# Nanobody design against a Mesorhizobium barstar domain protein

The target was a barstar (barnase inhibitor) domain-containing protein from Mesorhizobium.

Target sequence: MQHRLVRVDCSQINDTADLHDRFAQTFGFPAFYGRNWDAWIDCMSHLDEPGAGLSAIHVEEGGIVVIHLSEAEALKRRRPDLLAALCESAAFVNWRRIEAGAAAILSLSFAA

Starting nanobody, numbered sequentially along the chain: EVQLVESGGGLVQAGGSLRLSCVASGITIEGHLMAWYRQPPGNERDWVATILKKYARYADSVKGRFTVSRDNAKNTLYLQMNSLEPEDTATYYCWDFDSLIWGQGTLVTVSS

Structure prediction before any mutation:
Amino acid sequence: MQHRLVRVDCSQINDTADLHDRFAQTFGFPAFYGRNWDAWIDCMSHLDEPGAGLSAIHVEEGGIVVIHLSEAEALKRRRPDLLAALCESAAFVNWRRIEAGAAAILSLSFAA
Amino acid sequence: EVQLVESGGGLVQAGGSLRLSCVASGITIEGHLMAWYRQPPGNERDWVATILKKYARYADSVKGRFTVSRDNAKNTLYLQMNSLEPEDTATYYCWDFDSLIWGQGTLVTVSS
């Protein structure tokens, strides 16, 4: 199983707009990125499909992108709602892929 | 002002059914990641179901008995609750992960 570690520094996230900016910049989402959870879930569901043009970060089929969230404890204290939304959206990516017969593609790693 | 307003709660006998509604105003919820939560008396708020477009996830305790759906023309989220049990007694809340807004809740009481 191929793993690719992608680091996201939560100290730069204070609202929904920051969250979408950090992910769009880190993953290279396209200029038309809709900056909502539907768009985030769509982009993240296709990290094993470079030809989709939805990200600059990819894994091979069957691979896992590990999203390493630094300063996550502080984010949980400031904005537990944003962290919960991120966790649910990541779960929804994996669930939707599994229901369609594909493999899970995301893992979250939390650090202080 | 942005609001989510739940309705459809009430007193129902075990084995019965209820349909809850969550009407949004001040925002359009089409394409939003939405959820139902419930808070049993004296307990914390528990996740019930999450929906994005036509895709839905359910807590194990309600799977097969509850169905979440949406009507985009009416800007409304629904929870169809069948085969109700006394343990389903709670205040039910809708939640929008995109706008970070809770509804005020609607009380469901299931008598044995």
């Amino acid at each position: 199983m191929q793993h690719r570690l992608v680091r996201v520094d939560c100290s730069q996230i204070n609202d929904t707009a920051d969250l979408h900016d950090r992910f769009a910049q880190t993953f290279g989402f396209p200029a038309f990125y809709g900056r909502n959870w539907d768009a985030w879930i769509d982009c993240m569901s296709h990290l094993d499909e470079p030809g989709a043009g939805l990200s600059a970060i990819h894994v091979e089929e069957g691979g896992i992108v590990v999203i390493h969230l630094s300063e996550a404890e502080a984010l949980k204290r400031r904005r537990p709602d944003l962290l919960a939304a991120l966790c649910e959206s990541a779960a929804f990516v994996n669930w939707r892929r599994i229901e369609a017969g594909a493999a899970a593609i995301l893992s979250l790693s939390f650090a202080a | 002002e942005v609001q989510l307003v739940e309705s459809g709660g009430g007193l129902v006998q075990a084995g019965g059914s209820l349909r809850l509604s969550c009407v949004a105003s001040g925002i359009t919820i089409e394409g939003h990641l939405m959820a139902w939560y419930r808070q049993p008396p004296g307990n914390e708020r528990d996740w019930v179901a999450t929906i994005l477009k036509k895709y839905a996830r359910y807590a194990d305790s309600v799977k097969g008995r509850f169905t979440v759906s949406r009507d985009n023309a009416k800007n409304t989220l629904y929870l169809q609750m069948n085969s109700l049990e006394p343990e389903d007694t709670a205040t039910y809340y809708c939640w929008d992960f995109d706008s970070l807004i809770w509804g005020q809740g609607t009380l469901v009481t299931v008598s044995s």

Nothing here was measured; every structure and outcome is a computed prediction.

Trial 1. The first edit changed binder Lys53 to Tyr in CDR2, where the lysine formed a salt bridge with target Asp38. The edit seemed to diminish predicted affinity greatly relative to the parent sequence (the best design so far, here the starting one). No reliable binding arrangement emerged. Tyrosine has no positive charge to offer the aspartate, which probably explained the loss.

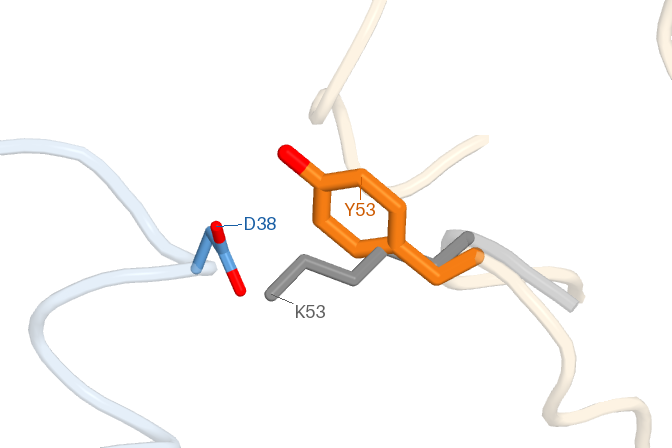
Lys53 to Tyr is overlaid on the parent pose near target Asp38, with the old side chain gray, the new one orange and target residues blue. The close-ups each come from a single predicted structure, whose polar contacts are dashed; the text goes by what most predictions agree on, which may be fewer bonds.

Trial 2. Binder Asp98, in CDR3, lay against target Trp37 and hydrogen-bonded to its backbone. When it came to Asp98 to Tyr, predicted binding got far worse, and the complex could not be modelled with confidence. A long aromatic side chain was probably unable to reproduce a bond made by a short carboxylate close to the target's main chain.

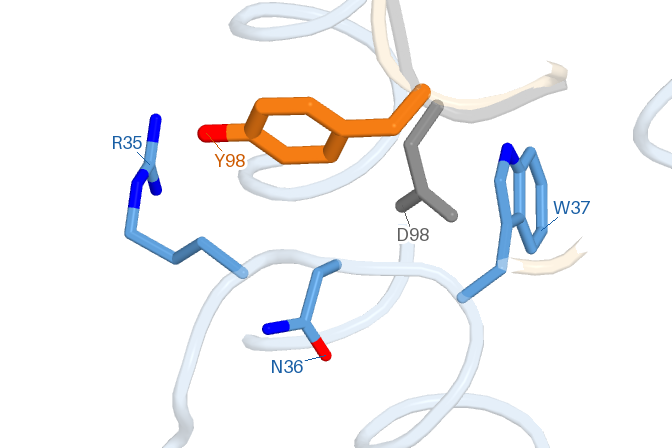
Asp98 to Tyr is overlaid on the parent pose beside target Arg35, Asn36 and Trp37.

Trial 3. Binder Leu100, also in CDR3, rested against target Asp81. Under Leu100 to Asn, computed affinity for the target went down sharply, and the nanobody's placement became uncertain. Asparagine is similar in size but polar, so the leucine's hydrophobic surface may have mattered even beside a charged residue.

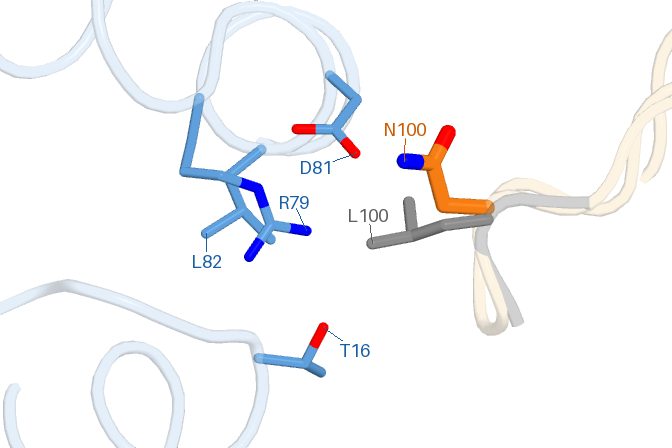
Leu100 to Asn is overlaid on the parent pose among target Thr16, Arg79, Asp81 and Leu82.

Trial 4. The next edit, Leu100 to Gly, removed the binder side chain that touched target Asp81. The predicted affinity of this binder moved far downward, with no dependable pose. Glycine offers no side chain for packing and makes the backbone more flexible, and either could have unsettled CDR3.

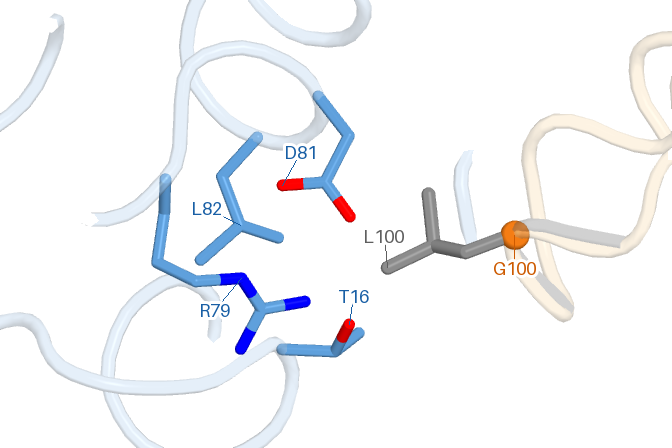
Leu100 to Gly is shown on the parent pose with target Thr16, Arg79, Asp81 and Leu82.

Trial 5. Binder Phe97, in CDR3, packed against Ala85 and Glu88 on a target helix, while its backbone hydrogen-bonded to target Trp37. Changing Phe97 to Gln seemed to diminish modelled affinity severely, and no convincing complex formed. A polar amide was probably a poor cover for the alanine's methyl group and the glutamate's carbon chain.

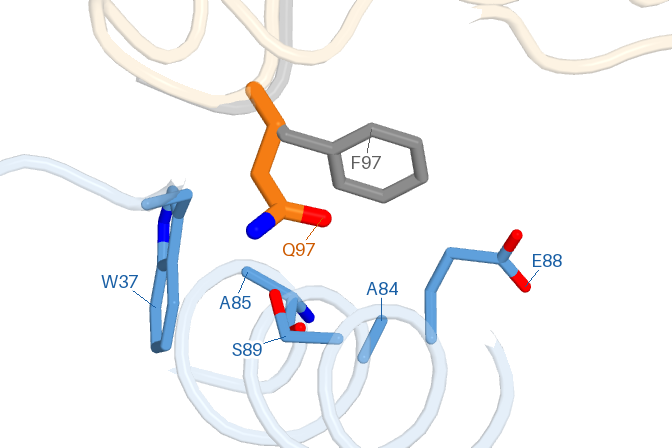
Phe97 to Gln is overlaid on the parent pose near target Trp37, Ala85 and Glu88.

Trial 6. The edit Asp98 to Gln replaced the binder's hydrogen-bond partner for the backbone of target Trp37. Binding was predicted to get much worse, and the pose was unreliable. Glutamine can form hydrogen bonds, but it is longer than aspartate and neutral, so either reach or charge could have been at fault.

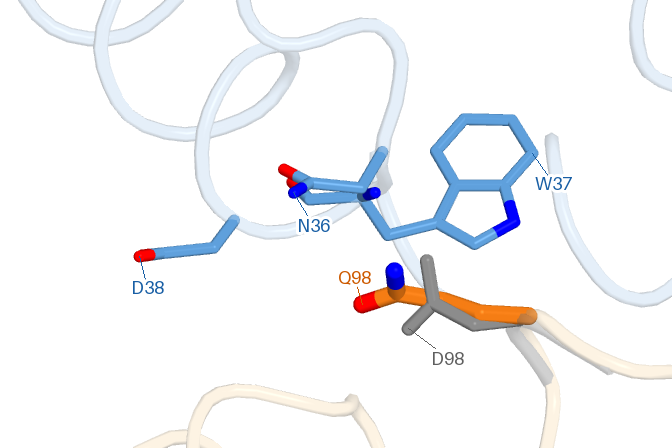
Asp98 to Gln is overlaid on the parent pose beside target Asn36, Trp37 and Asp38.

Trial 7. Changing binder Asp98 to Asn kept nearly the same shape against target Trp37 and its backbone. Under this edit, expected affinity went down steeply, and again no trustworthy pose was found. Since tyrosine, glutamine and asparagine all lack the negative charge, the carboxylate itself probably mattered, perhaps as a strong acceptor for a backbone NH.

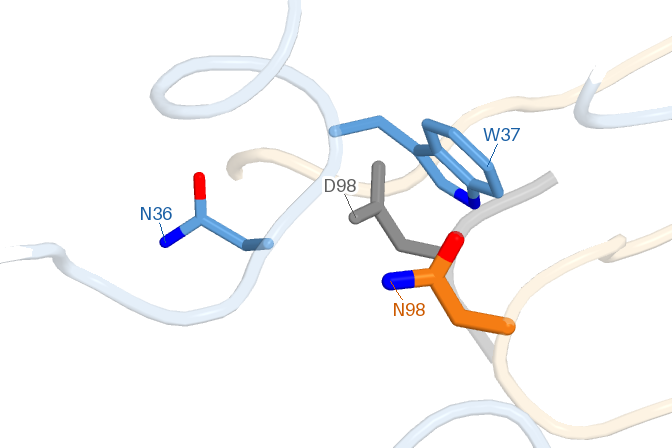
Asp98 to Asn is shown with target Asn36 and Trp37.

Trial 8. Binder Thr50, in CDR2, hydrogen-bonded to target Glu88 and packed against both it and Phe92. Under Thr50 to Pro, the nanobody's computed affinity moved well below the parent's, leaving its position on the target unresolved. Proline lacks the hydroxyl that suited the glutamate, and its ring may also have distorted the binder's backbone.

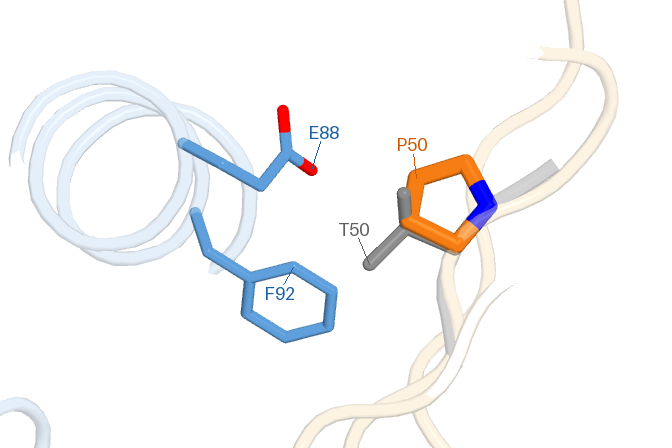
Thr50 to Pro is overlaid on the parent pose next to target Glu88 and Phe92.

Trial 9. The edit Phe97 to Trp enlarged the binder ring that lay on target Ala85 and Glu88, at the position whose backbone bonded to target Trp37. It seemed to cut predicted affinity drastically, and no credible pose resulted. The indole may have been too bulky for the space against the helix, suggesting that hydrophobic character alone was not enough.

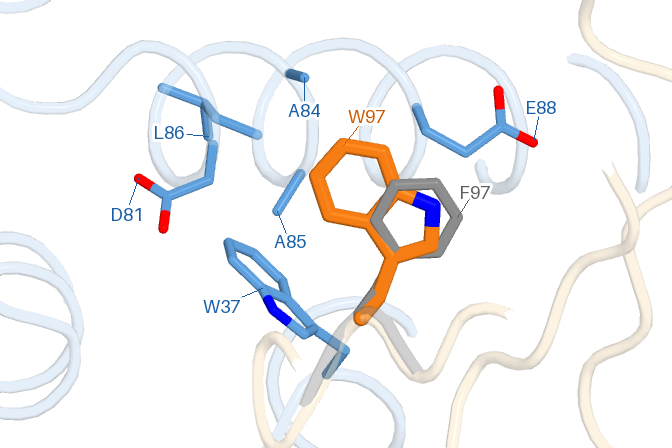
Phe97 to Trp is overlaid on the parent pose among target residues including Trp37, Ala85 and Glu88.

Trial 10. Binder Lys54, in CDR2, had no persistent contact with the target. When it came to the charge reversal Lys54 to Glu, predicted binding got better, and this variant became the parent sequence. The glutamate made no lasting contact either, so the contacts did not explain the gain. An indirect effect on the loop, which also held Lys53 and Tyr55, was one possibility.

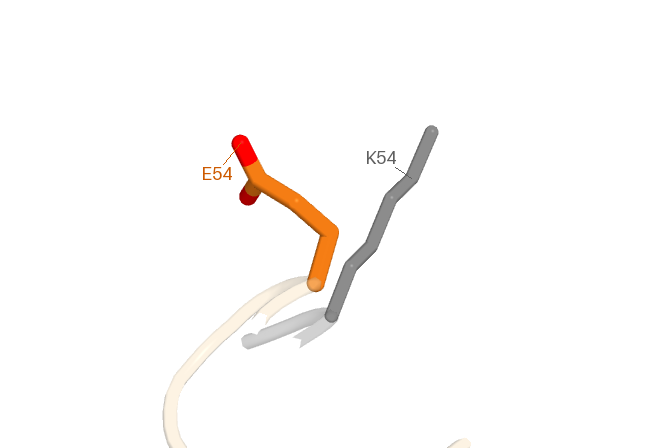
Lys54 to Glu is shown with no target residue close enough to be drawn.

Trial 11. On the new parent, binder Thr50 to His replaced the small side chain that bonded to target Glu88 and touched Phe92. Modelled affinity for the target went down heavily, and the complex had no well-defined arrangement. Histidine can donate a hydrogen bond, but its ring was probably too large to do so from where the threonine hydroxyl had sat.

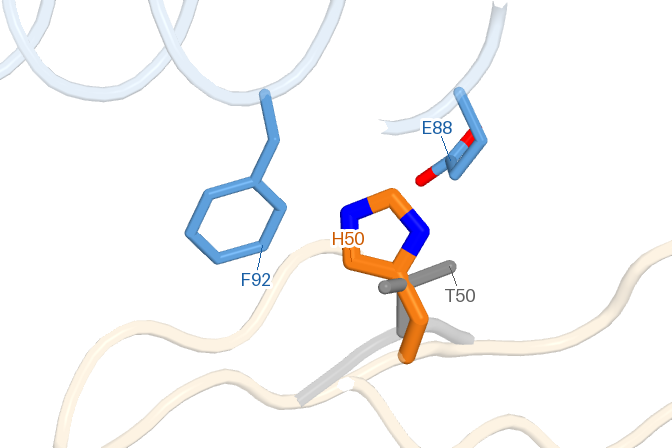
Thr50 to His is overlaid on the parent pose next to target Glu88 and Phe92.

Trial 12. The edit Thr50 to Ala trimmed the same binder side chain, removing the hydroxyl that met target Glu88 and some of the bulk beside Phe92. The predicted affinity of this binder moved sharply downward. Alanine only grazed those residues, and binder Leu33 lost its packing on target Ile41. Together with proline and histidine, this suggested that the position needed both a small, close fit and a well-placed hydrogen-bond donor.

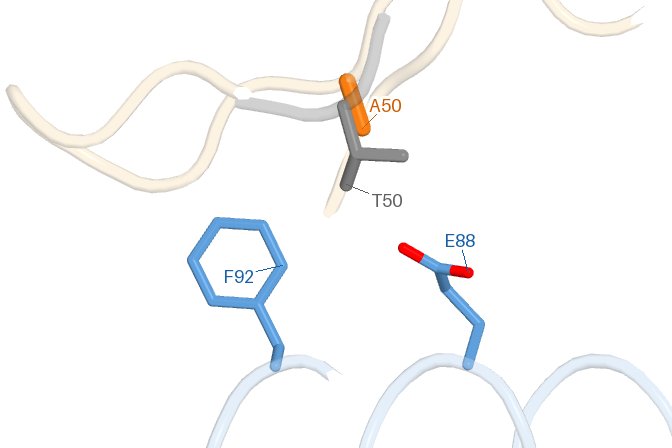
Thr50 to Ala is shown with target Glu88 and Phe92.

Trial 13. Changing binder Phe97 to Asn put a short amide in place of the ring that covered target Ala85 and Glu88. The edit seemed to diminish computed affinity by a wide margin, and the pose could not be trusted. As with glutamine, the likely cause was the loss of nonpolar packing, which may also have steadied the backbone bond to target Trp37.

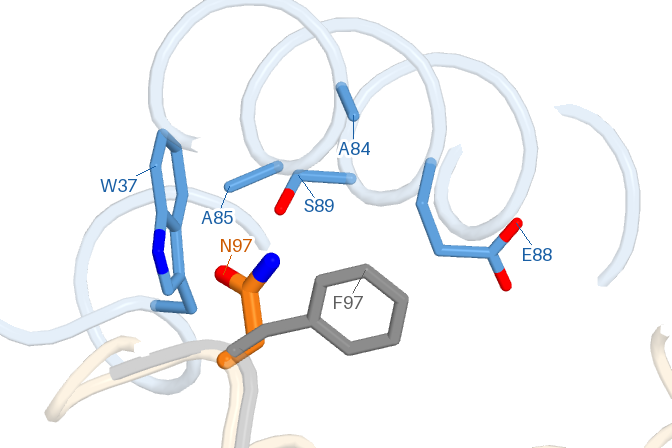
Phe97 to Asn is overlaid on the parent pose near target Trp37, Ala85 and Glu88.

Trial 14. Binder Leu33, in CDR1, packed against target Trp37, Ile41, Ser89 and Phe92, a largely hydrophobic patch. When it came to Leu33 to Ile, predicted binding got far worse. Isoleucine touched the same residues, but binder Thr50 lost its hydrogen bond and packing with target Glu88, and binder Tyr55 came away from target Phe92. Moving the branch closer to the backbone probably changed how the neighboring CDR2 sat on the target.

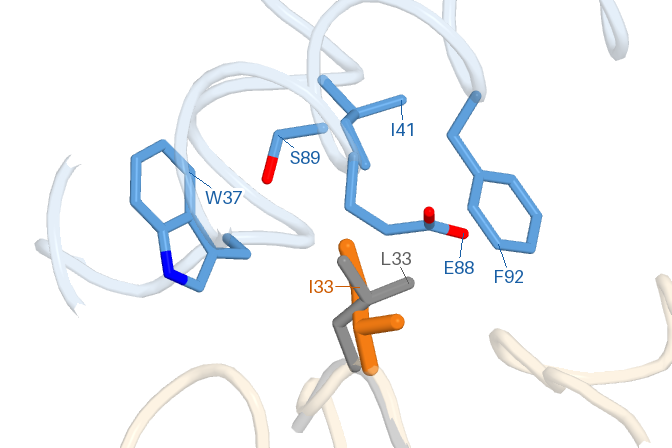
Leu33 to Ile is shown among target Trp37, Ile41, Glu88, Ser89 and Phe92.

Trial 15. The edit Leu100 to Lys placed a positive charge where the binder's leucine had leaned on target Asp81. Expected affinity went down greatly, and no reliable pose appeared in which to judge a salt bridge. As with asparagine and glycine, the loss of a compact hydrophobic side chain was the likely cause, and an opposite charge did not compensate.

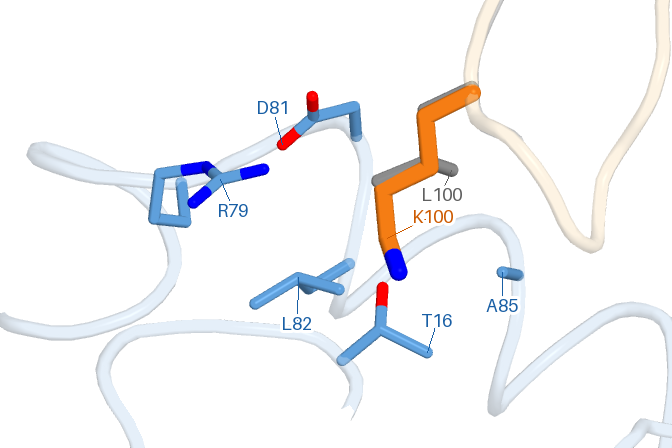
Leu100 to Lys is overlaid on the parent pose among target residues including Arg79, Asp81 and Leu82.

Trial 16. Binder Tyr55, in CDR2, lay across target Phe92, Trp95 and Arg96. Under Tyr55 to Ser, the nanobody's predicted affinity moved downward, though less than with the earlier losses. Serine still touched target Phe92 and Trp95 but no longer reached Arg96. The broad ring probably covered this aromatic stretch of helix better than a small hydroxyl side chain could.

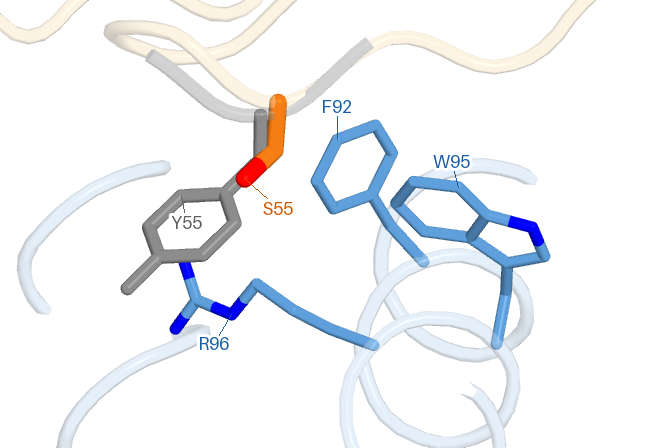
Tyr55 to Ser is shown with target Phe92, Trp95 and Arg96.

Trial 17. The edit Phe97 to Ser removed the binder ring from target Ala85 and Glu88, next to the backbone bond with target Trp37. It seemed to diminish modelled affinity severely. The nanobody shifted, and the serine kept no stable contact. The binder's own Trp95 now reached target Ala85, while binder Arg57 lost its packing on target Phe92. A side chain this small and polar was apparently unable to hold CDR3 in place.

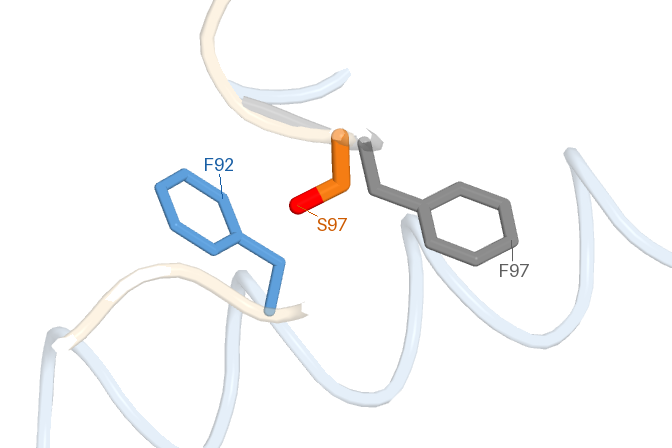
Phe97 to Ser is shown with target Phe92, the parent binder being overlaid on the new pose.

Trial 18. Changing binder Phe97 to Leu put an aliphatic side chain where the ring had met target Ala85 and Glu88. Predicted binding got better, and the edit was kept. Leucine preserved that packing and the backbone hydrogen bond to target Trp37. In addition, binder Trp95 gained packing on target Ala84 and Ala85, and framework Trp102 of the binder gained a hydrogen bond to target Asp81. Leucine probably supplied the nonpolar surface that glutamine, asparagine and serine lacked, while being compact enough, unlike tryptophan, to let its neighbors approach the helix.

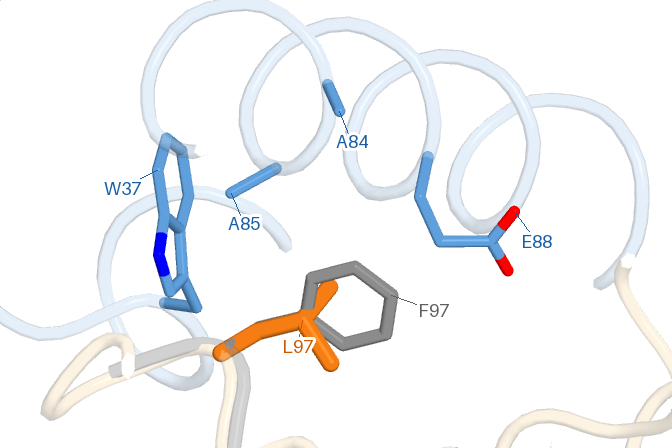
Phe97 to Leu is shown with target Trp37, Ala84, Ala85 and Glu88.

The best design overall carried Lys54 to Glu and Phe97 to Leu. It was predicted to bind far better than the starting nanobody, and its interface was modelled with confidence.

Final sequence: EVQLVESGGGLVQAGGSLRLSCVASGITIEGHLMAWYRQPPGNERDWVATILKEYARYADSVKGRFTVSRDNAKNTLYLQMNSLEPEDTATYYCWDLDSLIWGQGTLVTVSS

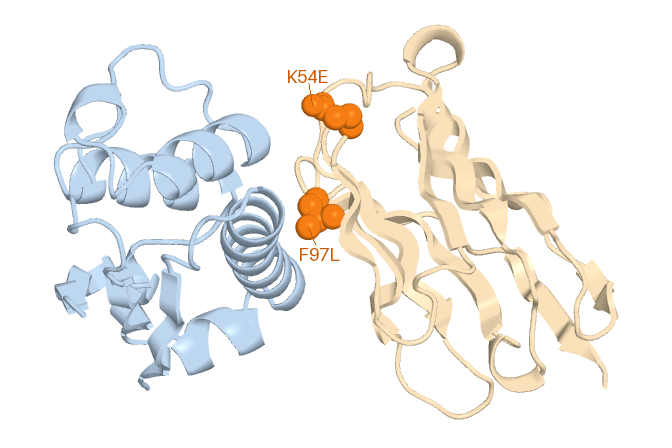
The whole final complex is shown with the target pale blue, the binder pale orange and the changed side chains, Glu54 and Leu97, as orange spheres.

The predictions favored a binder that covered the target's mostly helical, hydrophobic surface closely and gave its acidic residues well-placed partners. Binder position 33 did best as leucine against target Trp37, Ile41 and Phe92. Position 97 favored a medium-sized hydrophobic side chain, leucine over phenylalanine, against target Ala85 and Glu88. Binder Leu100 suited target Asp81 and, in the final design, Leu82, while binder Tyr55 suited target Phe92, Trp95 and Arg96.

The favored polar contacts were binder Lys53 with target Asp38, the Thr50 hydroxyl with target Glu88, and the Asp98 carboxylate with the backbone of target Trp37. Glutamate was preferred to lysine at binder position 54, for reasons that remained unclear. Binder Leu52, the salt bridge from Arg57 to target Glu88, and the binder's Trp95 and Trp102 near target Asp81 also formed part of the interface, but those positions were never varied.

The predictions argued against polar or oversized side chains at binder position 97, against polar side chains or glycine at 100, and against shrinking Tyr55. They also disfavored removing the charge at 53 or 98 and replacing the threonine at 50. Even edits as conservative as Leu33 to Ile and Asp98 to Asn carried large predicted costs, so exact shape and charge appeared to matter on this surface.